# Designing a minibinder for a Methylophilaceae PDZ domain protein

An exposed strand on a protein surface offers backbone hydrogen bonds, but water already satisfies those. A binder has to replace that water while fitting its side chains among oily, polar and charged neighbours. That is the problem posed by this site on a putative PDZ/DHR/GLGF domain protein from Methylophilaceae. Every structure and outcome here comes from a computer prediction, and none has been tested in the lab.

Target sequence: MRLLSYMLLSFLVVANVSKAEDAKSLEEMVANQNFFINTYVESKTTNAKRIVSNAEPKIYSGTDKIADKQRMEERGFELIGYSDFKAGNVAPDLAMPQAKKVHAEVVLVYSERADKPSATAKIQQLREAKKTGQAPLEAGASYAYFASYWAKIAKPSMGVHVKVPEKDDDADGLLVMVVIDGSAAEKAGITKDDFLVSIGEVTLLKVADLTKAVTQYAGQTVDVVYTRNRMRLESKMTLN

Starting binder, 75 residues long: QERELSASDLRGMSPEEAFARLKRAAREEEEEEEEEEEDDEDKVVYHRFVAEFDENGNLVRIHYSEKILDLSTLV

In silico complex, binder last:
């Protein structure tokens, strides 16, 4: 009965034809596996609209996921998805088909050696392999790959990433995590680690308050009150 | 909280099918938890799925973990 579902999937004859044509080397068959596609997880999006891009994605190597995330967000990108897997050596350029499928403009690929046995375990594996005449079953190196996929977002109202501060601090307001380059917030002089206290008549205690304020004052110039190093500051801010 | 699915748990599934099932299960669990948690509405559970493949490209394990992140919101 379940073999009939495989026959229904044979409507995808392209895969079966590819499999049946010529004997391919094992290396070619493994290279045709696309782990970036197979492990892709769509990220939760913000409430900002994405700009759909048909431009060729750019793939870069990264070394610092946290710093790179901040830099991408400052440049007006949002994380739209990621791939996270362990395998043998895999070419990062294999992320390109997935990047095109999801309309990412930028892909950041991170890799590091994974699953290294301890020195003691390596010695023990080598001694057992010599005794049996067989290679250790898990002797091969593997690599951990992480790819993040980024898309440009439409111009936000204020241009900040915020969160509610930890419960144990005595600061009220919303913590600024990122300020987008060229945004209303940047022009008002707001920076990372500021606490947003109020916009116009709206006191900011929850993220919903900020959404309300930017909606209420859209297109207007309003007072924004914030704190930096426990000092109260005030600026004029023109919202989009 | 971490979980692991072995090759026997994944028997007969393509990598795409196995991940789709796990993503659905994790999303259903997340929705159930959101209904119960009022104090932490600004926090989001991040679901991380890490697949392990052998030299032939066969899926041999999926490691699942949850991480509670203080995710920032874009405005």
């Amino acid at each position: 009965m379940r073999l009939l579902s495989y026959m229904l999937l044979s409507f995808l004859v392209v895969a079966n034809v590819s499999k049946a044509e010529d004997a391919k080397s094992l290396e070619e068959m493994v290279a045709n596996q696309n782990f970036f596609i197979n492990t892709y997880v769509e990220s939760k999006t913000t409430n900002a609209k994405r700009i759909v891009s048909n431009a060729e994605p750019k793939i870069y190597s990264g070394t610092d996921k946290i710093a790179d995330k901040q830099r991408m967000e400052e440049r007006g990108f949002e994380l739209i998805g990621y791939s996270d897997f362990k395998a043998g050596n895999v070419a990062p350029d294999l992320a390109m088909p997935q990047a095109k499928k999801v309309h990412a403009e930028v892909v950041l690929v991170y890799s590091e050696r994974a699953d290294k046995p301890s020195a003691t375990a390596k010695i023990q594996q080598l001694r057992e392999a010599k005794k049996t005449g067989q290679a250790p079953l898990e002797a091969g190196a593997s690599y951990a790959y992480f790819a993040s996929y980024w898309a440009k977002i439409a111009k936000p109202s204020m241009g900040v990433h915020v969160k509610v501060p930890e419960k144990d601090d005595d600061a009220d307001g919303l913590l600024v995590m990122v300020v987008i380059d060229g945004s209303a917030a940047e022009k008002a002089g707001i920076t990372k680690d500021d606490f947003l206290v109020s916009i116009g008549e709206v006191t900011l205690l929850k993220v919903a308050d900020l959404t309300k304020a930017v909606t209420q004052y859209a297109g207007q110039t309003v007072d924004v009150v914030y704190t930096r190093n426990r000092m109260r500051l005030e600026s004029k801010m023109t919202l989009n | 909280q971490e979980r692991e699915l072995s090759a026997s748990d994944l028997r007969g599934m393509s990598p795409e099918e196995a991940f789709a099932r796990l993503k659905r299960a994790a999303r259903e669990e997340e929705e159930e938890e959101e209904e119960e948690e009022e104090d932490d509405e600004d926090k989001v559970v991040y679901h991380r799925f890490v697949a392990e493949f052998d030299e032939n490209g066969n899926l041999v394990r999926i490691h699942y973990s949850e991480k509670i992140l203080d995710l920032s919101t874009l405005v």

At the start, the binder's first helix lies along the target from Asn38 to Lys44, its second strand pairs with target residues Tyr82 to Lys86, and its tail runs beside target residues Met158 to Val162. In each round, a script makes substitutions in the working design, the best binder so far.

Round 1. Histidine goes in place of Arg48, a second-strand residue that forms a salt bridge with target Asp84 but lies near the positive target Lys65. The result is a large predicted gain. His48 rests against target Tyr82 and Asp84 and hydrogen bonds to both. The binder shifts, its Arg21 meeting target Phe11 and its Val44 meeting target Lys44, while the backbone bond to Tyr82 passes from binder His47 to Phe49. A compact, mostly neutral ring probably keeps a polar partner for Asp84 without repelling Lys65. His48 joins the working design.

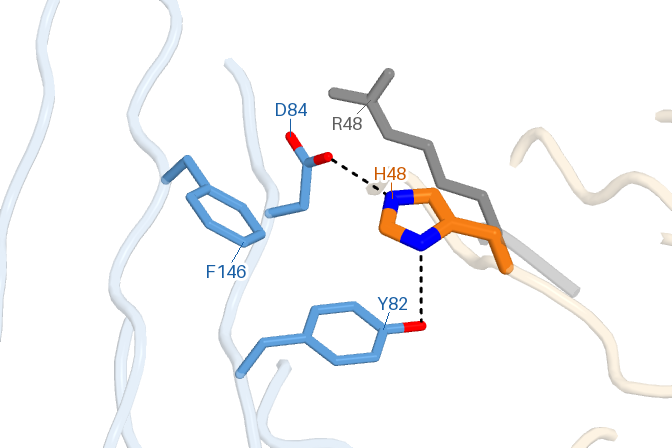
Histidine (orange) in place of Arg48 (gray), with target Tyr82, Asp84 and Phe146 in blue. Here and below, any dashes link polar atoms that lie close in one sampled model; the text follows the consensus of the predictions, so the two can differ.

Round 2. The helix takes glutamate in place of Ala26, which has no stable target contact, and glutamine in place of Glu34, which forms a salt bridge with target Lys44. This variant is predicted to bind much more weakly. Glu26 leans on Lys44, but Gln34 finds no lasting partner and the binder moves. Losing the salt bridge may matter, though either substitution could be responsible.

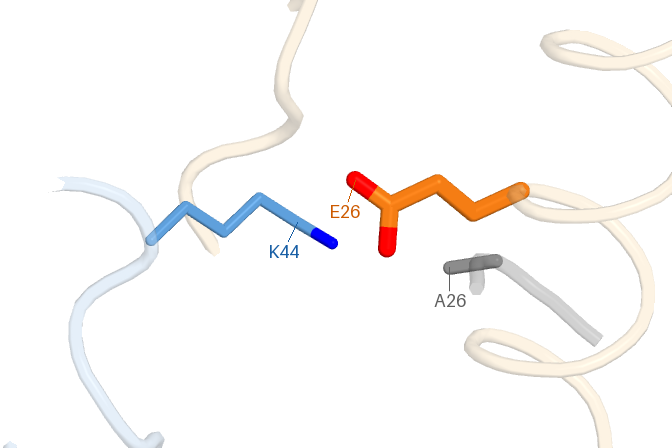
Glutamate in place of Ala26, with target Lys44.

Round 3. Asparagine is tried in place of Val50, which sits against target Asp84 where the strands pair. The modelled interaction gets much weaker. Asn50 only grazes target Asp84, Phe85 and Lys86, and binder Arg21 and Val44 lose their contacts. Valine's branched side chain favors a strand shape, so it may both brace this segment and fit its neighbour better.

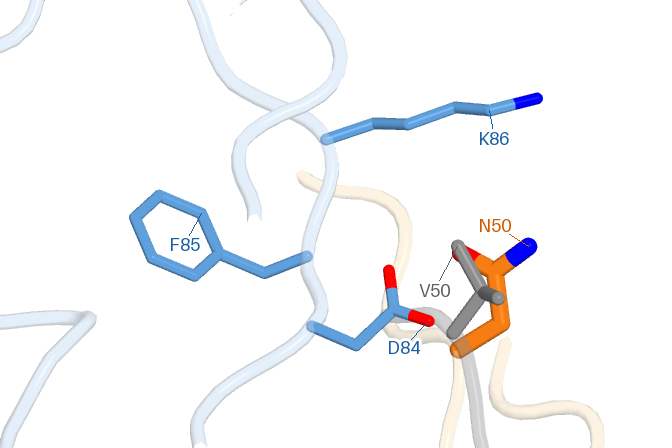
Asparagine in place of Val50, with target Asp84, Phe85 and Lys86.

Round 4. Glutamate goes in place of both Arg21 and Phe53. Arg21 touches target Phe11, while Phe53 nestles among target Phe35, Thr39, Phe85 and Ala87 and bonds to the backbone of target Lys86. A large predicted loss follows, and the binder can no longer be placed reliably. Putting a charge in a largely oily pocket is a likely cause, although the two substitutions cannot be separated.

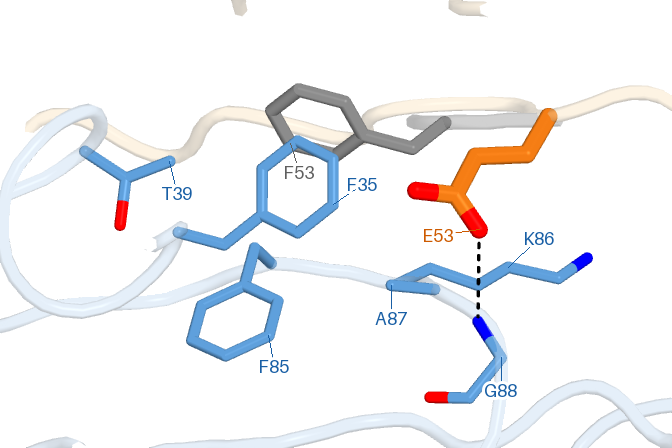
Glutamate in place of Phe53, with target Phe35, Thr39, Phe85 and Ala87.

Round 5. Proline goes in place of Glu17, a helix residue with no regular partner on the target. The binder is predicted to bind more weakly. Pro17 has no partner either, but the binder shifts and its Arg21 leaves target Phe11. Proline lacks a backbone hydrogen bond donor and may distort this end of the helix.

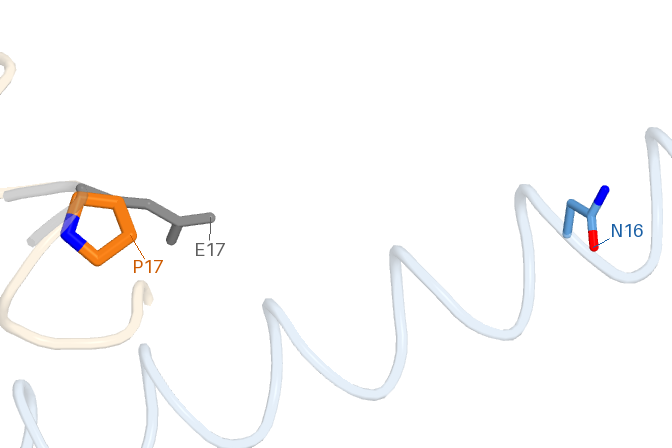
Proline in place of Glu17, with target Asn16.

Round 6. A loop receives valine in place of Gly57, which just brushes target Phe35. The outcome is a predicted loss. Val57 does press against Phe35, but binder Phe53 loses touch with target Ala87. The loop may need glycine's flexibility to seat that ring, which would outweigh the added contact.

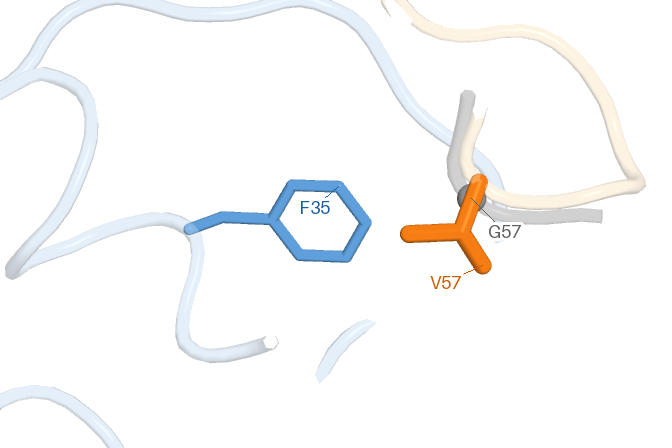
Valine in place of Gly57, with target Phe35.

Round 7. Tyrosine goes in place of both Phe19, which lies on target Thr39 and Val41, and Phe49, which also touches Val41 and makes a backbone hydrogen bond to target Tyr82. The modelled interaction gets weaker. Tyr19 keeps its contacts and Tyr49 keeps the hydrogen bond, but Tyr49 leaves Val41, and binder Lys23 lets go of target Tyr40 and Val41. The added hydroxyls may be hard to accommodate in this oily cluster.

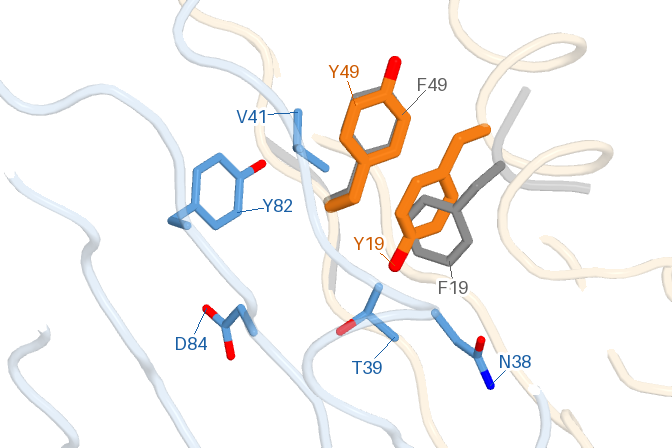
Tyrosines in place of Phe19 and Phe49, with target Thr39, Val41 and Tyr82.

Round 8. The helix gets lysine in place of Glu29, which skims target Arg2 and Ser5, and tyrosine in place of Glu36, which has no consistent contact. Binding is predicted to weaken. Neither new residue engages the target, binder Arg21 leaves target Phe11, and binder Glu30 loses its salt bridge to target Lys44. A less acidic helix may hold that lysine less well.

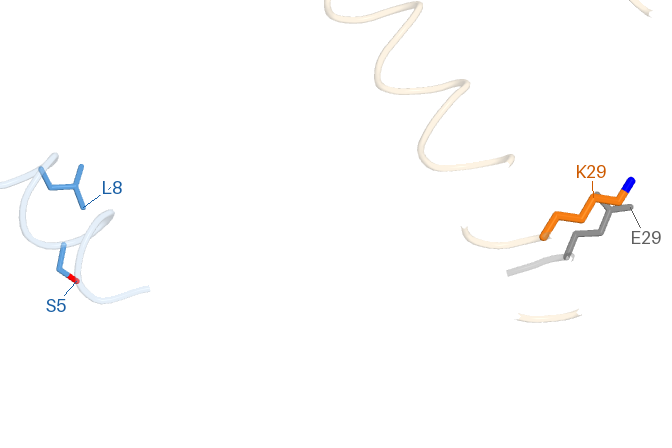
Lysine in place of Glu29, with target Ser5 and Leu8.

Round 9. Isoleucine goes in place of Phe49, which contacts target Val41 and Tyr82, and histidine in place of Val50, which rests on target Asp84. The predicted loss is large. Ile49 keeps the backbone bond to Tyr82 but no longer reaches Val41, while His50 hydrogen bonds to Asp84 and lies along target Asp84 to Lys86. Those new contacts apparently cannot make up for removing the phenyl ring, the valine or both.

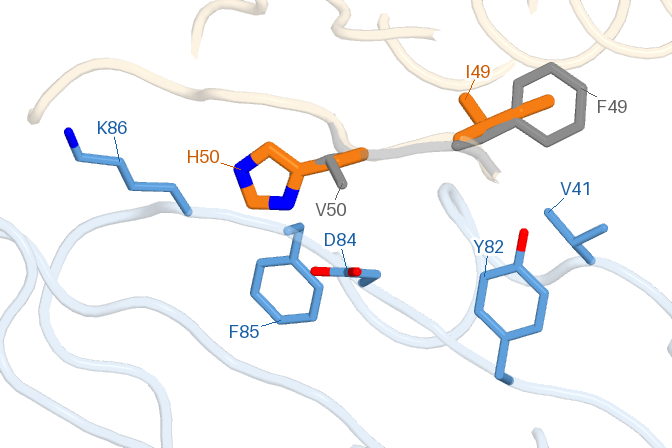
Isoleucine in place of Phe49 and histidine in place of Val50, with target Val41, Tyr82, Asp84 and Lys86.

Round 10. Lysine goes in place of Phe19, the ring on target Thr39 and Val41, and arginine in place of the unengaged Glu36. The variant is expected to bind far more weakly and has no dependable position on the target. A charge probably suits the surface of Val41 poorly, but Arg36 may contribute too.

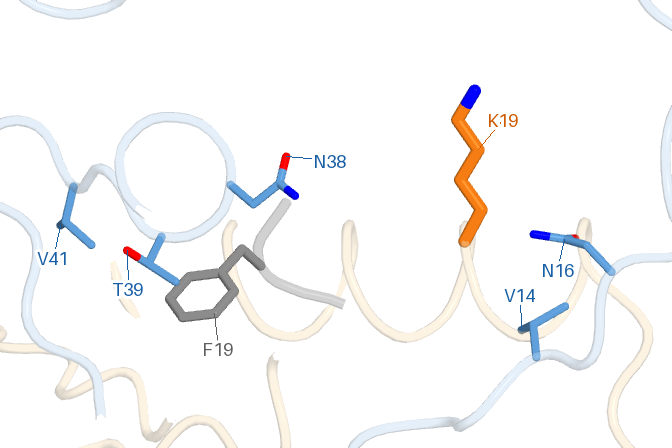
Lysine in place of Phe19, overlaid on the earlier design's pose, with target Asn38, Thr39 and Val41.

Round 11. Glycine goes in place of Glu37, a loop residue without a settled contact, and tyrosine in place of Glu52, which lightly touches target Lys86. Predicted binding is essentially unchanged, so the working design stays as it is. Tyr52 now lies against Lys86, while binder Arg21 slips off target Phe11, and the two effects may cancel.

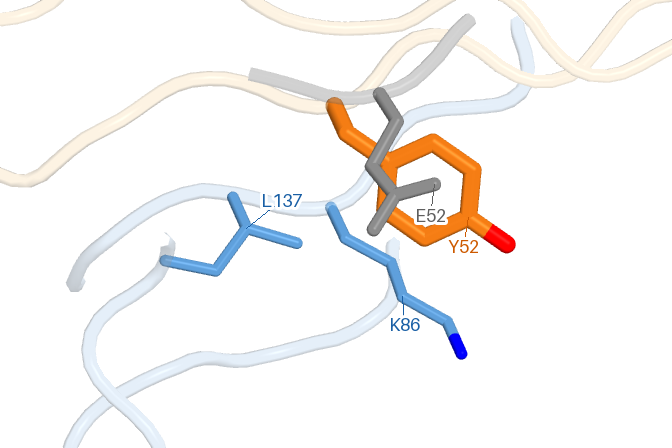
Tyrosine in place of Glu52, with target Lys86 and Leu137.

Round 12. Glutamate in place of Phe53, the ring beside target Phe35 and Phe85, comes with tyrosine in place of Thr73, a tail residue that bonds to the backbone of target Val162 and touches target Val207. The modelled interaction weakens sharply, leaving no trustworthy arrangement of the complex. The resemblance to round 4 points to Glu53, without clearing Tyr73.

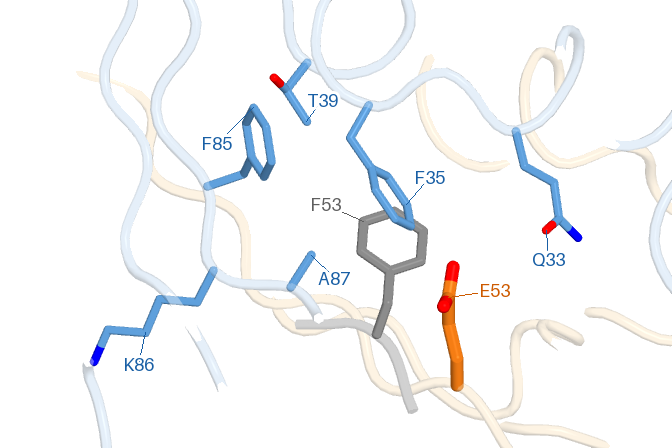
Glutamate in place of Phe53, with target Gln33, Phe35, Thr39 and Phe85.

Round 13. Glutamate is put in place of Ala51, which touches target Thr39 and pairs through its backbone with target Asp84 and Lys86. This brings a large predicted loss, and the binder's placement becomes uncertain. A space that suits a methyl group probably cannot take a long, charged side chain without prying the strands apart.

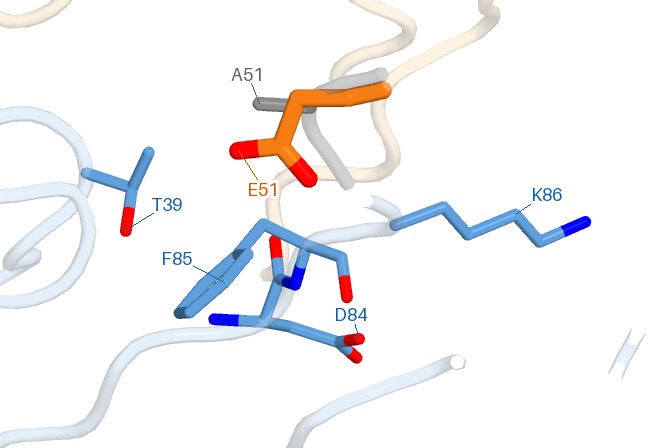
Glutamate in place of Ala51, overlaid on the earlier design's pose, with target Thr39, Asp84, Phe85 and Lys86.

Round 14. The helix takes histidine in place of Phe19, which covers target Thr39 and Val41, and alanine in place of Leu22, which touches target Phe11. Predicted binding is much weaker, and no clear binding geometry emerges. Both substitutions take oily surface from the helix, which may undermine its fit to the target or the binder's own fold.

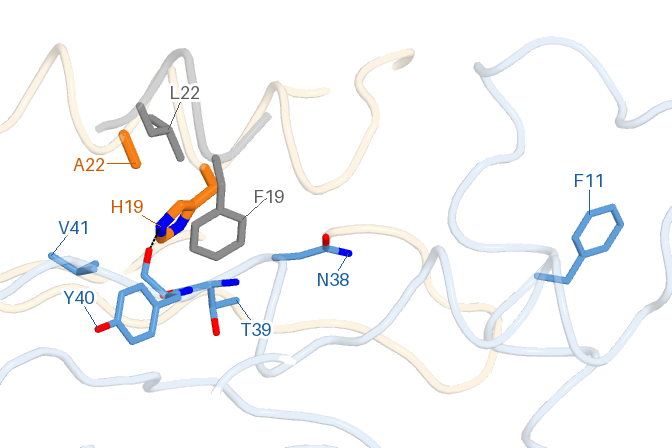
Histidine in place of Phe19 and alanine in place of Leu22, with target Phe11, Thr39 and Val41.

Round 15. Aspartate goes in place of Glu36, which makes no sustained contact with the target. The modelled interaction gets far weaker. Asp36 makes none either, but the binder shifts and its Glu30 stops resting against target Lys44. Aspartate is a poorer helix former, which may play a part, but the contacts do not explain so large a loss.

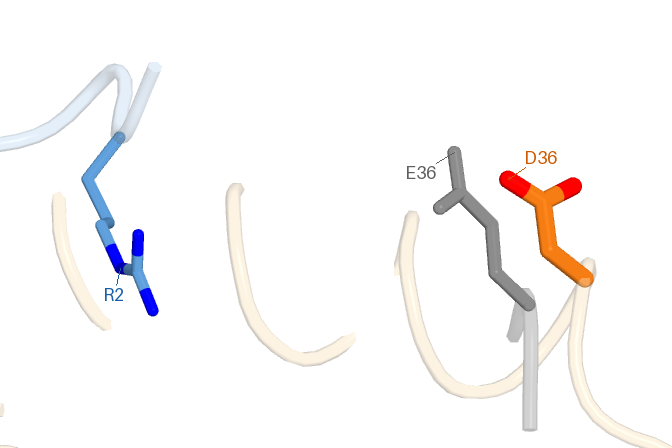
Aspartate in place of Glu36, with target Arg2.

Round 16. Leucine goes in place of the unengaged Glu37, and proline in place of Leu74, a tail residue lying on target Ile153, Pro156 and His161. The binder is predicted to bind more tightly. Pro74 keeps Ile153 and His161 and trades Pro156 for target Ala48, while Leu37 finds no stable partner. Binder Asp70 now touches target Lys163, though binder Thr73 gives up target Val162 and Val207. Proline may stiffen the tail in a useful shape, but neither substitution is tested alone. Both enter the working design.

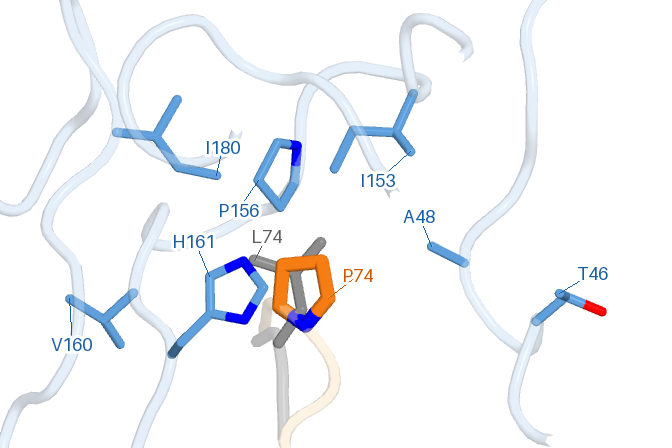
Proline in place of Leu74, with target Ala48, Ile153, Pro156 and His161.

Round 17. Leucine goes in place of Phe19, still on target Thr39 and Val41, and glycine in place of Glu52, which now rests on target Lys86. The pair gives a large predicted loss, with no reliable docking position. Leucine may fill the ring's space poorly, and glycine may loosen the strand.

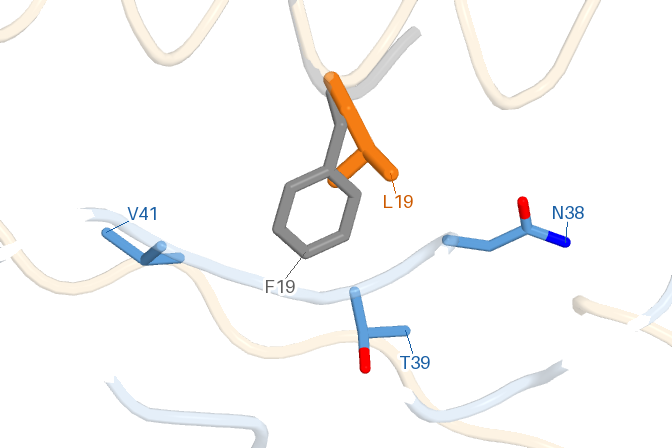
Leucine in place of Phe19, overlaid on the earlier design's pose, with target Asn38, Thr39 and Val41.

Round 18. The strand takes aspartate in place of Glu52, next to target Lys86, and glutamate in place of Phe53, amid target Phe35, Thr39, Phe85 and Ala87. The variant is predicted to bind far more weakly, and where it sits is unclear. A charge in the oily pocket is again the suspect, though aspartate is also a poor strand former.

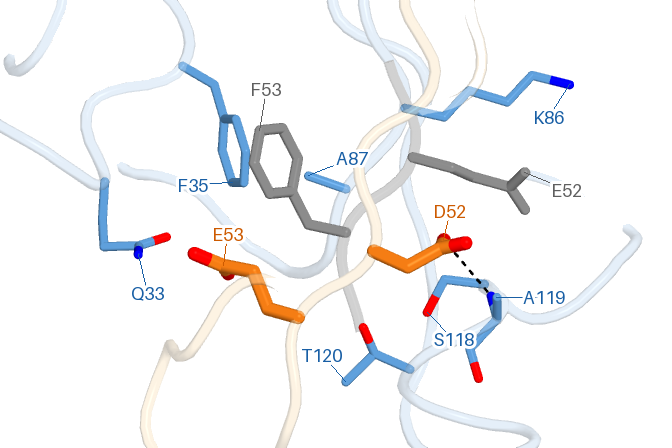
Aspartate in place of Glu52 and glutamate in place of Phe53, with target Phe35, Lys86 and Ala87.

The best design is the one from round 16, with leucine in place of Glu37, histidine in place of Arg48 and proline in place of Leu74. Its interface is modelled with confidence, and it is predicted to bind much more tightly than the start.

Final sequence: QERELSASDLRGMSPEEAFARLKRAAREEEEEEEEELEDDEDKVVYHHFVAEFDENGNLVRIHYSEKILDLSTPV

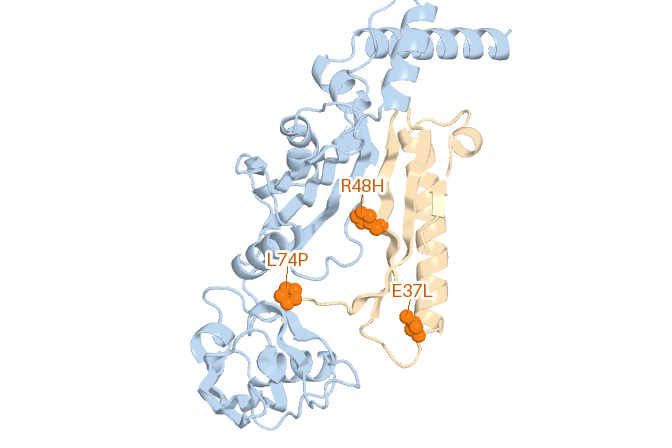
The whole final complex, with the target pale blue, the binder pale orange and the substituted side chains as orange spheres.

The predictions favor a binder that pairs a strand with target Tyr82 to Lys86. Along that strand they prefer histidine to arginine at 48, valine at 50 and a small alanine at 51, each supported by a single substitution. They also appear to favor binder Phe53 in the pocket by target Phe35 and Phe85, and binder Phe19 and Phe49 around target Val41, although that evidence comes from paired substitutions. Elsewhere, the favored design presents Glu30 and Glu34 to target Lys44 and sets Pro74 against target Ile153 and His161. Its Val75, never varied, bonds to the backbone of target Met158 to Val160 and touches target Leu210 and Val214.

The predictions argue against charges at binder positions 19, 51 and 53, and against polar replacements for Val50. They also disfavor proline at 17, aspartate at 36 and valine at 57, positions where the original residues have little direct contact with the target but may hold the binding surface in shape.